# Shaping a nanobody against an NTF2 family protein

An aspartate sits on a helix of this target, a negative charge in a site lined with phenylalanine, leucine and histidine. The protein is a nuclear transport factor 2 (NTF2) family member from Actinomycetes, and the binder is a nanobody. Every structure and effect on binding here is a computed estimate, not a measurement.

Target sequence: MTNHESVSLDAAESRFQDALRRNDLEELDGLLHENVRFVGPDGMTIDKATDLAAHRSGSLVFAEVFELQREVQVFDSVGVTRATLRLVGEAGGERLDADLAYTRTWQKLHDTWTIVAAHGSVVPRREQRHPS

Starting nanobody: QVQLVESGGGLVQPGGSLRLSCAASGITIGVVVMGWYRQAPGKQRELVARSLNGYPPEYADSVKGRFTISRDNDKSTVYLQMNSLKPEDTAVYYCNINLPYGSAGIRVESWGQGTQVTVSS

Predicted structure:
């Protein structure tokens, strides 16, 4: 028997990462709660309209959104996903190449998971030593 | 692609006024942070005024009461009205936009080329 809550939140997280990768505004809109709040790396609180406007600008283009790890926790109708993603692409014409660790808080309502809060932090990438 | 173009700089006498404009293309500015910064020769670039839709503007202490930031979202333009100009306001003024991607956890900054403001006789 499949754990529907765990599988559904896993699928929702995957849909969100795919929406980011594709700059899919309709998917992002559907996966974000109307009152979602993000905290950015400089401490700024970002609402849904601001986040979607940034995506609509087309200034962020991914060549790679690669998941390094994921953890999923379900607490009844509340879910938490944690993921470390490798992001490669262009941001405002400048190279983007960074690993970010995310925590996303989700709410399940009528069998639909939406993000209600999220934060991402840049993590130092492990140096690959080449002992040759 | 976001592009920012400043205009409205020039030479003005002390006590005079100038209005700077920053036209943004490639973005809808109604929900993003826009600001004006300035840099005088030999000094660090400093914030002059910052606008976030739905919040009171932020001003440097040195310009409060003299400068007013405003925006026309339909024209994707932000303005800086500069009154009672002083010689110490002489600088290159830069428009800045901050695109916070909350869902991606990053921000993308864009800067204009700058416009010179010179306050002198």
């Amino acid at each position: 028997m499949t754990n529907h809550e765990s599988v559904s939140l896993d699928a929702a997280e995957s849909r969100f990462q795919d929406a980011l990768r594709r700059n899919d505004l309709e998917e992002l809109d559907g996966l974000l709660h109307e009152n979602v709040r993000f905290v950015g790396p400089d401490g700024m609180t970002i609402d849904k309209a601001t986040d979607l406007a940034a995506h609509r600008s087309g200034s962020l283009v991914f060549a790679e959104v690669f998941e390094l790890q994921r953890e999923v926790q379900v607490f009844d109708s509340v879910g938490v996903t944690r993921a470390t993603l490798r992001l490669v692409g262009e941001a405002g014409g400048e190279r983007l190449d960074a690993d970010l660790a995310y925590t996303r808080t989700w709410q399940k309502l009528h069998d639909t998971w939406t993000i209600v809060a999220a934060h991402g932090s840049v993590v130092p990438r492990r140096e690959q030593r080449h002992p040759s | 692609q976001v592009q920012l173009v400043e205009s409205g700089g020039g030479l003005v006498q002390p006590g005079g006024s100038l209005r700077l404009s920053c036209a943004a293309s490639g973005i809808t500015i109604g929900v993003v942070v826009m600001g004006w910064y300035r840099q005088a020769p030999g000094k660090q670039r400093e914030l002059v005024a910052r606008s976030l839709n739905g919040y009171p503007p932020e001003y440097a202490d040195s310009v409060k009461g003299r400068f007013t930031i405003s925006r026309d979202n339909d024209k994707s333009t932000v303005y800086l009205q500069m009154n009672s100009l002083k010689p110490e306001d002489t600088a290159v003024y830069y428009c800045n936009i901050n695109l916070p991607y909350g869902s991606a956890g990053i921000r993308v900054e864009s800067w204009g080329q700058g416009t010179q403001v010179t306050v002198s006789s």

Numbering runs sequentially along each chain, without an antibody scheme. Swaps are always in the nanobody, and each trial is compared with the working design, the best so far.

## 1. What does Ile27Val/Pro100Ala/Val108Ile do?

In CDR1, Ile27 touches target Ser57. In CDR3, Pro100 rests against target Met44, Ile46 and Thr50, and Val108 against target Ala91.

The swaps are predicted to destabilize the complex and are dropped. No reliable binding arrangement emerges, so contacts cannot explain the loss.

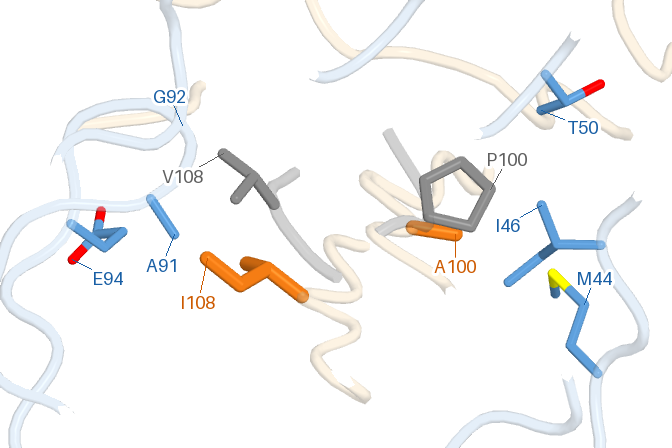
Pro100Ala and Val108Ile near target Met44, Ile46, Thr50 and Ala91, with old side chains gray, new ones orange and target residues blue. These views use one predicted model apiece and draw its polar contacts as dashes; some don't hold up in repeat predictions, and the text doesn't count them.

## 2. How does Val33Trp/Gly102Ala/Ser103Arg fare?

CDR1's Val33 touches target Met44. In CDR3, the backbones of Gly102 and Ser103 hydrogen-bond to target Asp51. The serine side chain also bonds to target Asp51 and His55, beside Phe16 and Phe38.

Strong destabilization is predicted, and the nanobody's placement becomes uncertain. All three replacements are larger, so crowding is a plausible cause.

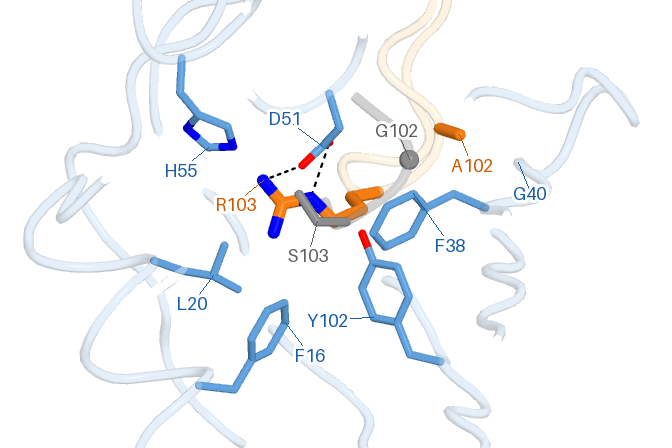
Ser103Arg and Gly102Ala among target Phe16, Phe38, Asp51 and His55.

## 3. What follows from Tyr101Phe/Gly102Leu?

CDR3's Tyr101 lies against target Ala54, His55 and Leu60, hydrogen-bonding to Ser57 and the backbones of Ala54 and Leu60. Gly102 bonds to target Asp51.

This pair is predicted to destabilize the complex severely. With no dependable structure, either the missing hydroxyl or the added leucine could be responsible.

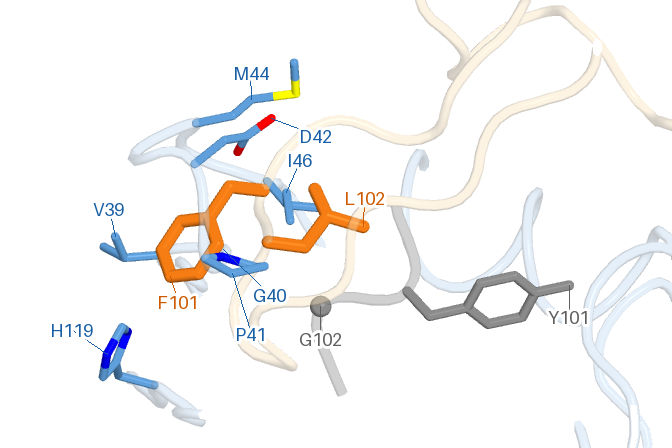
Tyr101Phe/Gly102Leu laid onto the earlier design's pose, with target Gly40, Asp42, Met44 and Ile46.

## 4. And Leu99Thr/Tyr101Arg/Gly102Ser?

Three CDR3 residues turn polar: Leu99, which touches target Ala54; Tyr101, whose ring lies on the same helix; and Gly102, beside target Asp51.

The modelled complex is greatly destabilized, with no trustworthy placement. Lost nonpolar packing may contribute, and the starting sequence stays.

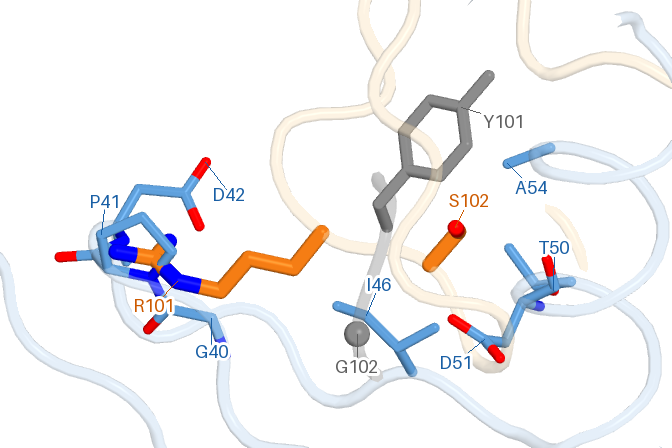
Tyr101Arg and Gly102Ser laid onto the earlier design's pose, with target Ile46, Thr50, Asp51 and Ala54.

## 5. What comes of Thr28Asp/Tyr101Phe?

CDR1's Thr28 has no consistent target contact, while Tyr101 both packs and hydrogen-bonds around target Ala54 and Leu60.

Together the swaps are predicted to stabilize the complex, and both enter the working design. Asp28 makes no lasting contact either. Phe101 packs against target Ala54, His55, Ser59 and Leu60, and nanobody Ile106 trades target Leu100 for Phe62. The ring apparently suffices without its hydroxyl, which casts suspicion on Leu102 in trial 3.

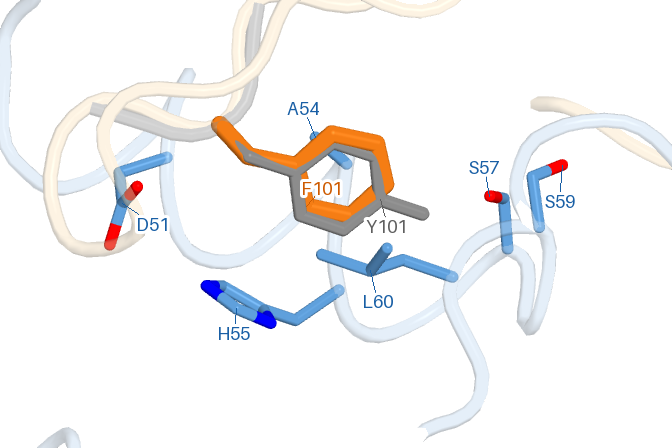
Tyr101Phe beside target Ala54, His55, Ser57, Ser59 and Leu60.

## 6. Does Pro57Leu/Ile106Val/Arg107Asn matter?

CDR2's Pro57 has no regular target partner. In CDR3, Ile106 nestles among target Leu60, Phe62, Leu87 and Leu96, and Arg107 forms a salt bridge with target Asp42.

Predicted stability is essentially unchanged, so the working design stands. Leu57 stays out of contact, Val106 reaches only target Leu60, and Asn107 touches target Pro41. The salt bridge may be dispensable, although gains and losses could be cancelling.

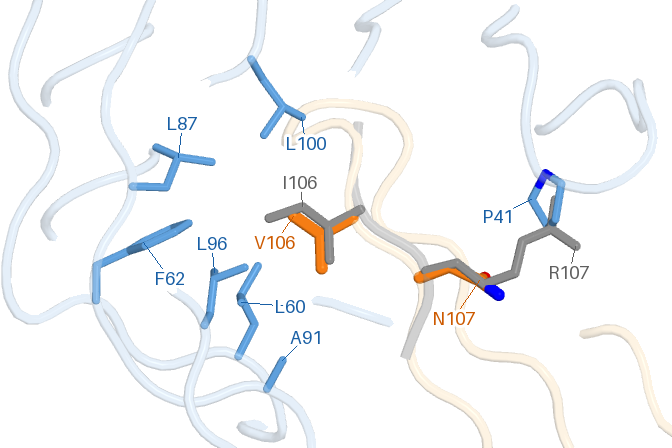
Ile106Val and Arg107Asn with target Pro41, Leu60, Phe62, Leu87 and Leu96.

## 7. Where does Tyr55Glu/Leu99Tyr/Gly102Gln lead?

CDR2's Tyr55 grazes target Thr45, Leu99 contacts target Ala54, and Gly102 bonds to target Asp51.

The prediction is a heavily destabilized complex with no settled arrangement, and the set is discarded. Replacing Gly102 is the common thread with trials 2 to 4, though never the only change.

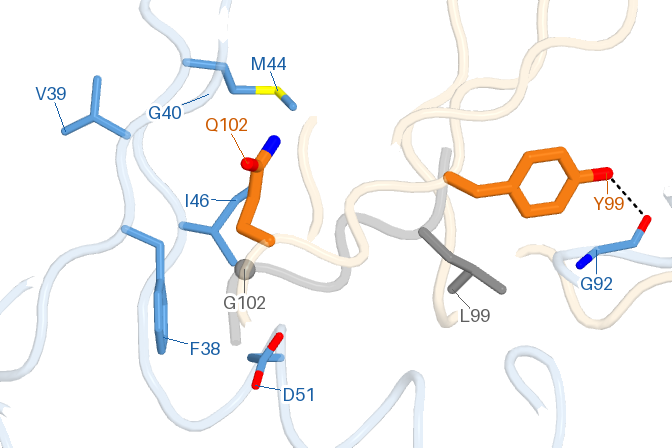
Gly102Gln and Leu99Tyr near target Phe38, Ile46, Asp51 and Gly92.

## 8. What does Arg107Tyr do alone?

Arg107 lies against target Asp42 and pairs with its charge.

This single swap is predicted to stabilize the complex greatly and is kept. Tyr107 packs against target Pro41 and Asp42, while Arg50 in the nanobody's CDR2 gains a hydrogen bond to the Asp42 backbone. A broad ring probably covers this proline-bearing loop better than a flexible arginine does.

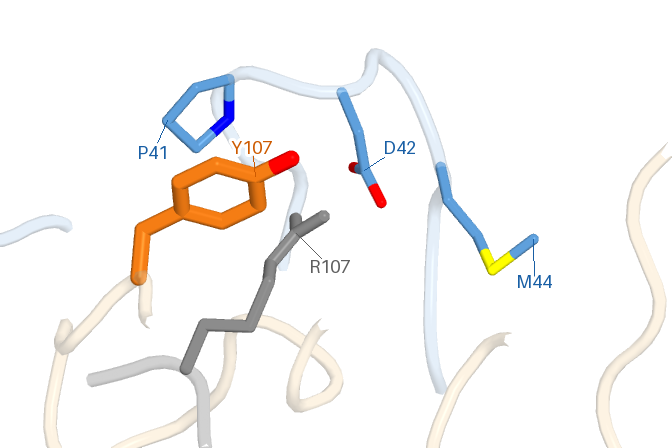
Arg107Tyr beside target Pro41, Asp42 and Met44.

## 9. What about Pro100Gln?

Pro100 now rests on target Ile46 and Thr50.

Glutamine here is predicted to destabilize the complex, so proline stays. Gln100 hydrogen-bonds to target Asp42, but the old packing disappears and nanobody Ser103 loses target Phe16. In this setting, the new bond seemingly fails to repay those losses.

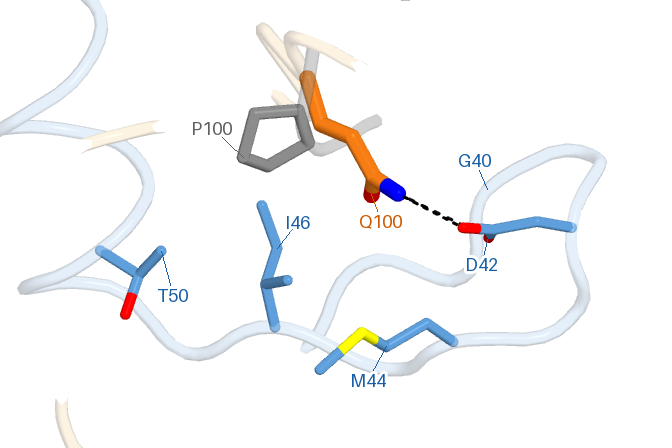
Pro100Gln with target Asp42, Ile46 and Thr50.

## 10. How does Val31Leu/Pro100Leu/Ser103Asp play out?

CDR1's Val31 touches target Ala53 and Ser57, Pro100 meets target Ile46 and Thr50, and Ser103 bonds to target Asp51 and His55.

A large predicted destabilization rules the set out. Leu31 retains only target Ser57, and Leu100 touches target Gly40 and Ile46. Asp103 still bonds to target His55 but brings a negative charge close to Asp51. That repulsion is a likely culprit, though it is not tested alone.

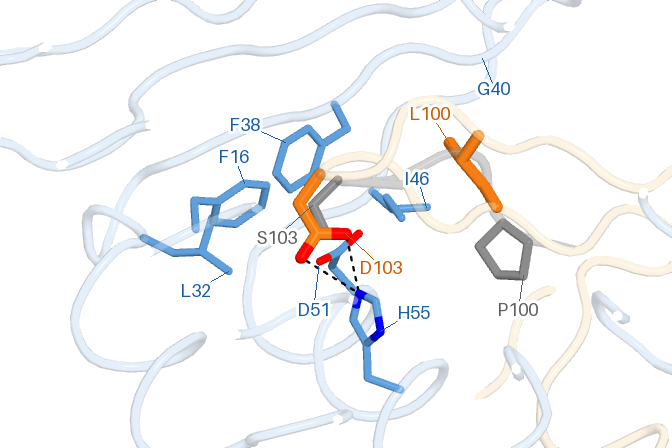
Ser103Asp and Pro100Leu among target Phe38, Ile46, Asp51 and His55.

## 11. What happens with Arg50His/Gly102Ala?

Arg50 holds target Asp42 through a salt bridge and a backbone hydrogen bond, and touches Met44. Gly102 brushes target Phe38, Ile46 and Asp51.

The pair is predicted to destabilize the complex and is left behind. His50 keeps only target Met44. Ala102 bonds to target Asp51 and packs against Phe38 and Ile46, so a methyl group can fit. Losing the hold on Asp42 may be the greater cost.

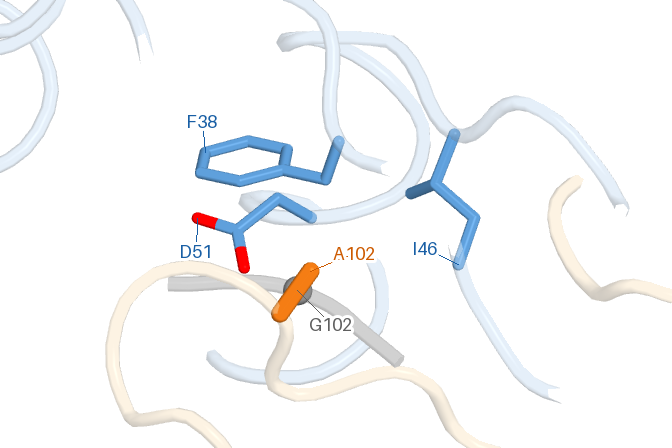
Gly102Ala beside target Phe38, Ile46 and Asp51.

## 12. What does Leu99Ile/Pro100Gln bring?

Leu99 now contacts target Leu60, Ala91 and Gly92, while Pro100 sits on target Ile46 and Thr50.

The predicted complex is about as stable as before, and neither swap is adopted. Ile99 touches target Ala54. Gln100 packs against target Gly40 and Ile46 and bonds to the Met44 backbone. Compared with trial 9, isoleucine offsets the glutamine's cost, perhaps by repositioning it.

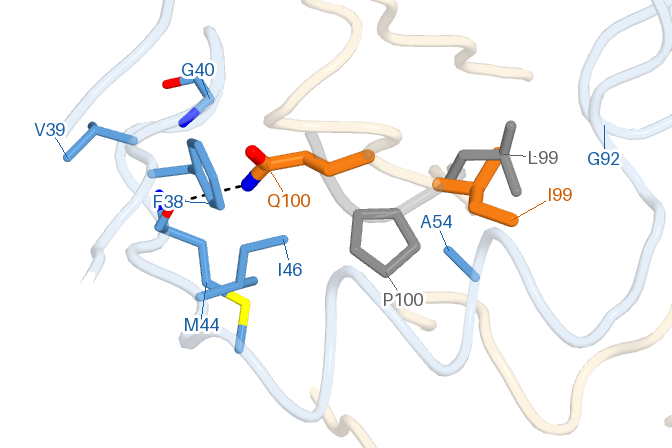
Pro100Gln and Leu99Ile with target Gly40, Met44, Ile46 and Ala54.

## 13. And Val32Ala/Leu99Ile/Pro100Gln?

The same pair, replacing residues near target Leu60 and Ile46, is joined by a swap at CDR1's Val32, which has no persistent target contact.

This combination is predicted to stabilize the complex and becomes the working design. Ile99 skims target Ala54 and Gly92, while Gln100 packs against target Phe38 and Ile46 and bonds to the Gly40 backbone. Nanobody Val2 gains target Glu94, and Val31 gains target Ala54. Only Ala32 differs from trial 12, and it makes no steady contact, so it presumably helps the loops settle.

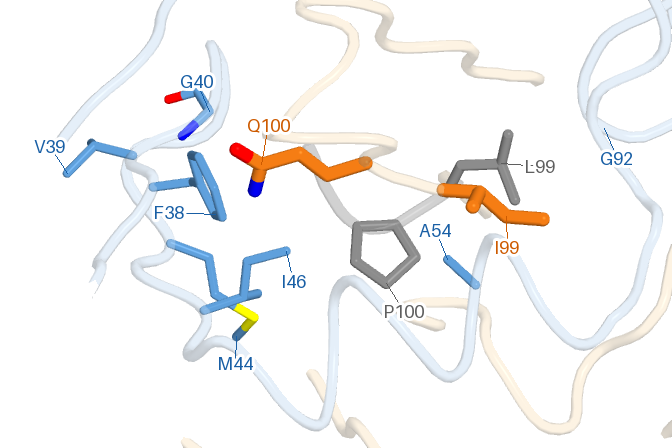
Pro100Gln and Leu99Ile with target Phe38, Gly40, Ile46, Ala54 and Gly92.

## 14. What is the effect of Val31Leu/Arg50Val?

Val31 sits against target Ala53, Ala54 and Ser57, and Arg50 grips target Asp42 beside Met44.

Sharp destabilization is predicted, so both swaps are dropped. Leu31 keeps only target Ala53, and Val50 only target Met44, with other contacts shifting both ways. Each swap echoes an earlier loss: leucine may fit the helix poorly, and valine cannot pair with an aspartate.

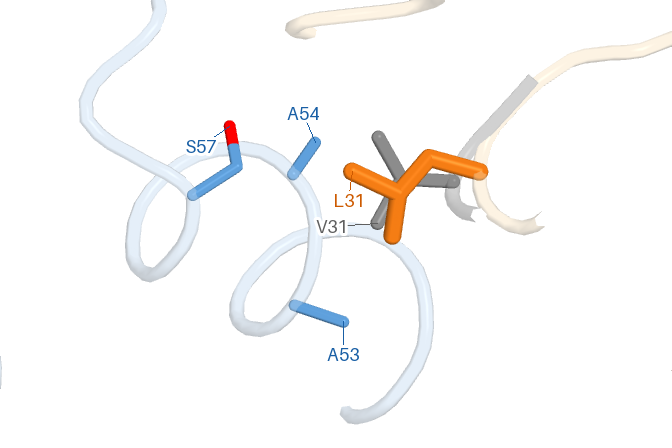
Val31Leu beside target Ala53, Ala54 and Ser57.

## 15. How does Asp28His/Gly102Lys turn out?

Asp28 lightly touches target Ser57 and Ser59, and Gly102 bonds to target Asp51.

These swaps are predicted to destabilize the complex greatly and are not kept. His28 bonds to the target's Ser57 backbone. Lys102 keeps the Asp51 bond, stretches along target Phe38, Val39, Gly40 and Ile46, and bonds to the Met44 backbone. Despite these additions, nanobody Val2, Val31 and Tyr55 lose contacts. Burying a charge without a salt bridge may be costly.

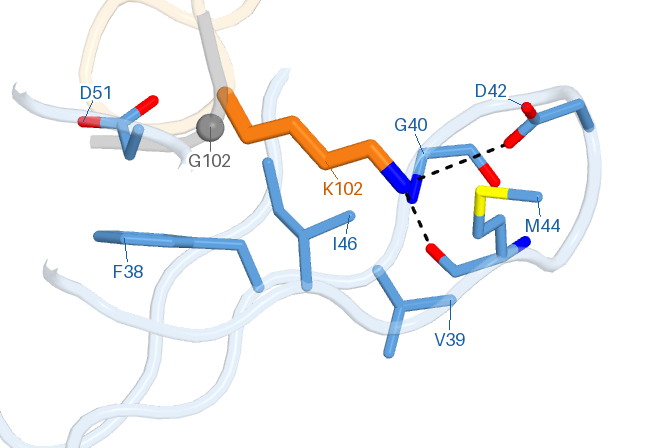
Gly102Lys among target Phe38, Val39, Gly40, Met44, Ile46 and Asp51.

## What this target wants

The best design comes from trial 13 and carries Thr28Asp/Val32Ala/Leu99Ile/Pro100Gln/Tyr101Phe/Arg107Tyr. Its complex is confidently modelled and predicted to be far more stable than the starting one.

Final nanobody: QVQLVESGGGLVQPGGSLRLSCAASGIDIGVAVMGWYRQAPGKQRELVARSLNGYPPEYADSVKGRFTISRDNDKSTVYLQMNSLKPEDTAVYYCNINIQFGSAGIYVESWGQGTQVTVSS

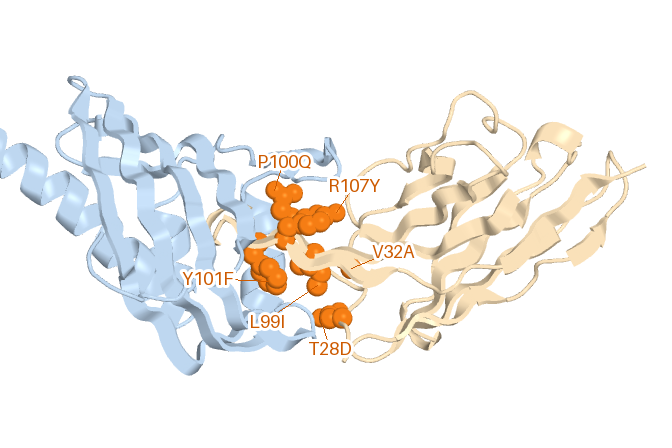
The whole final complex, with the target pale blue, the nanobody pale orange and side chains that differ from the start as orange spheres.

CDR3 carries most of the interface. The predictions favor glycine at 102 and a small, neutral hydrogen-bonding serine at 103, facing target Asp51 and His55. They favor an aromatic ring at 101 against the target helix, and retain a nonpolar side chain at 106 near target Leu60 and Phe62.

At the target's Pro41 and Asp42 loop, the clearest predicted gain is tyrosine at 107, with Arg50 supplying the positive charge. Compact Val31 suits the helix surface, and Gln100 is favored only alongside Ile99 and Ala32.

The changes to avoid, judging from swaps made in combination, are a larger residue at 102, a charge at 103, leucine at 31 and the loss of Arg50.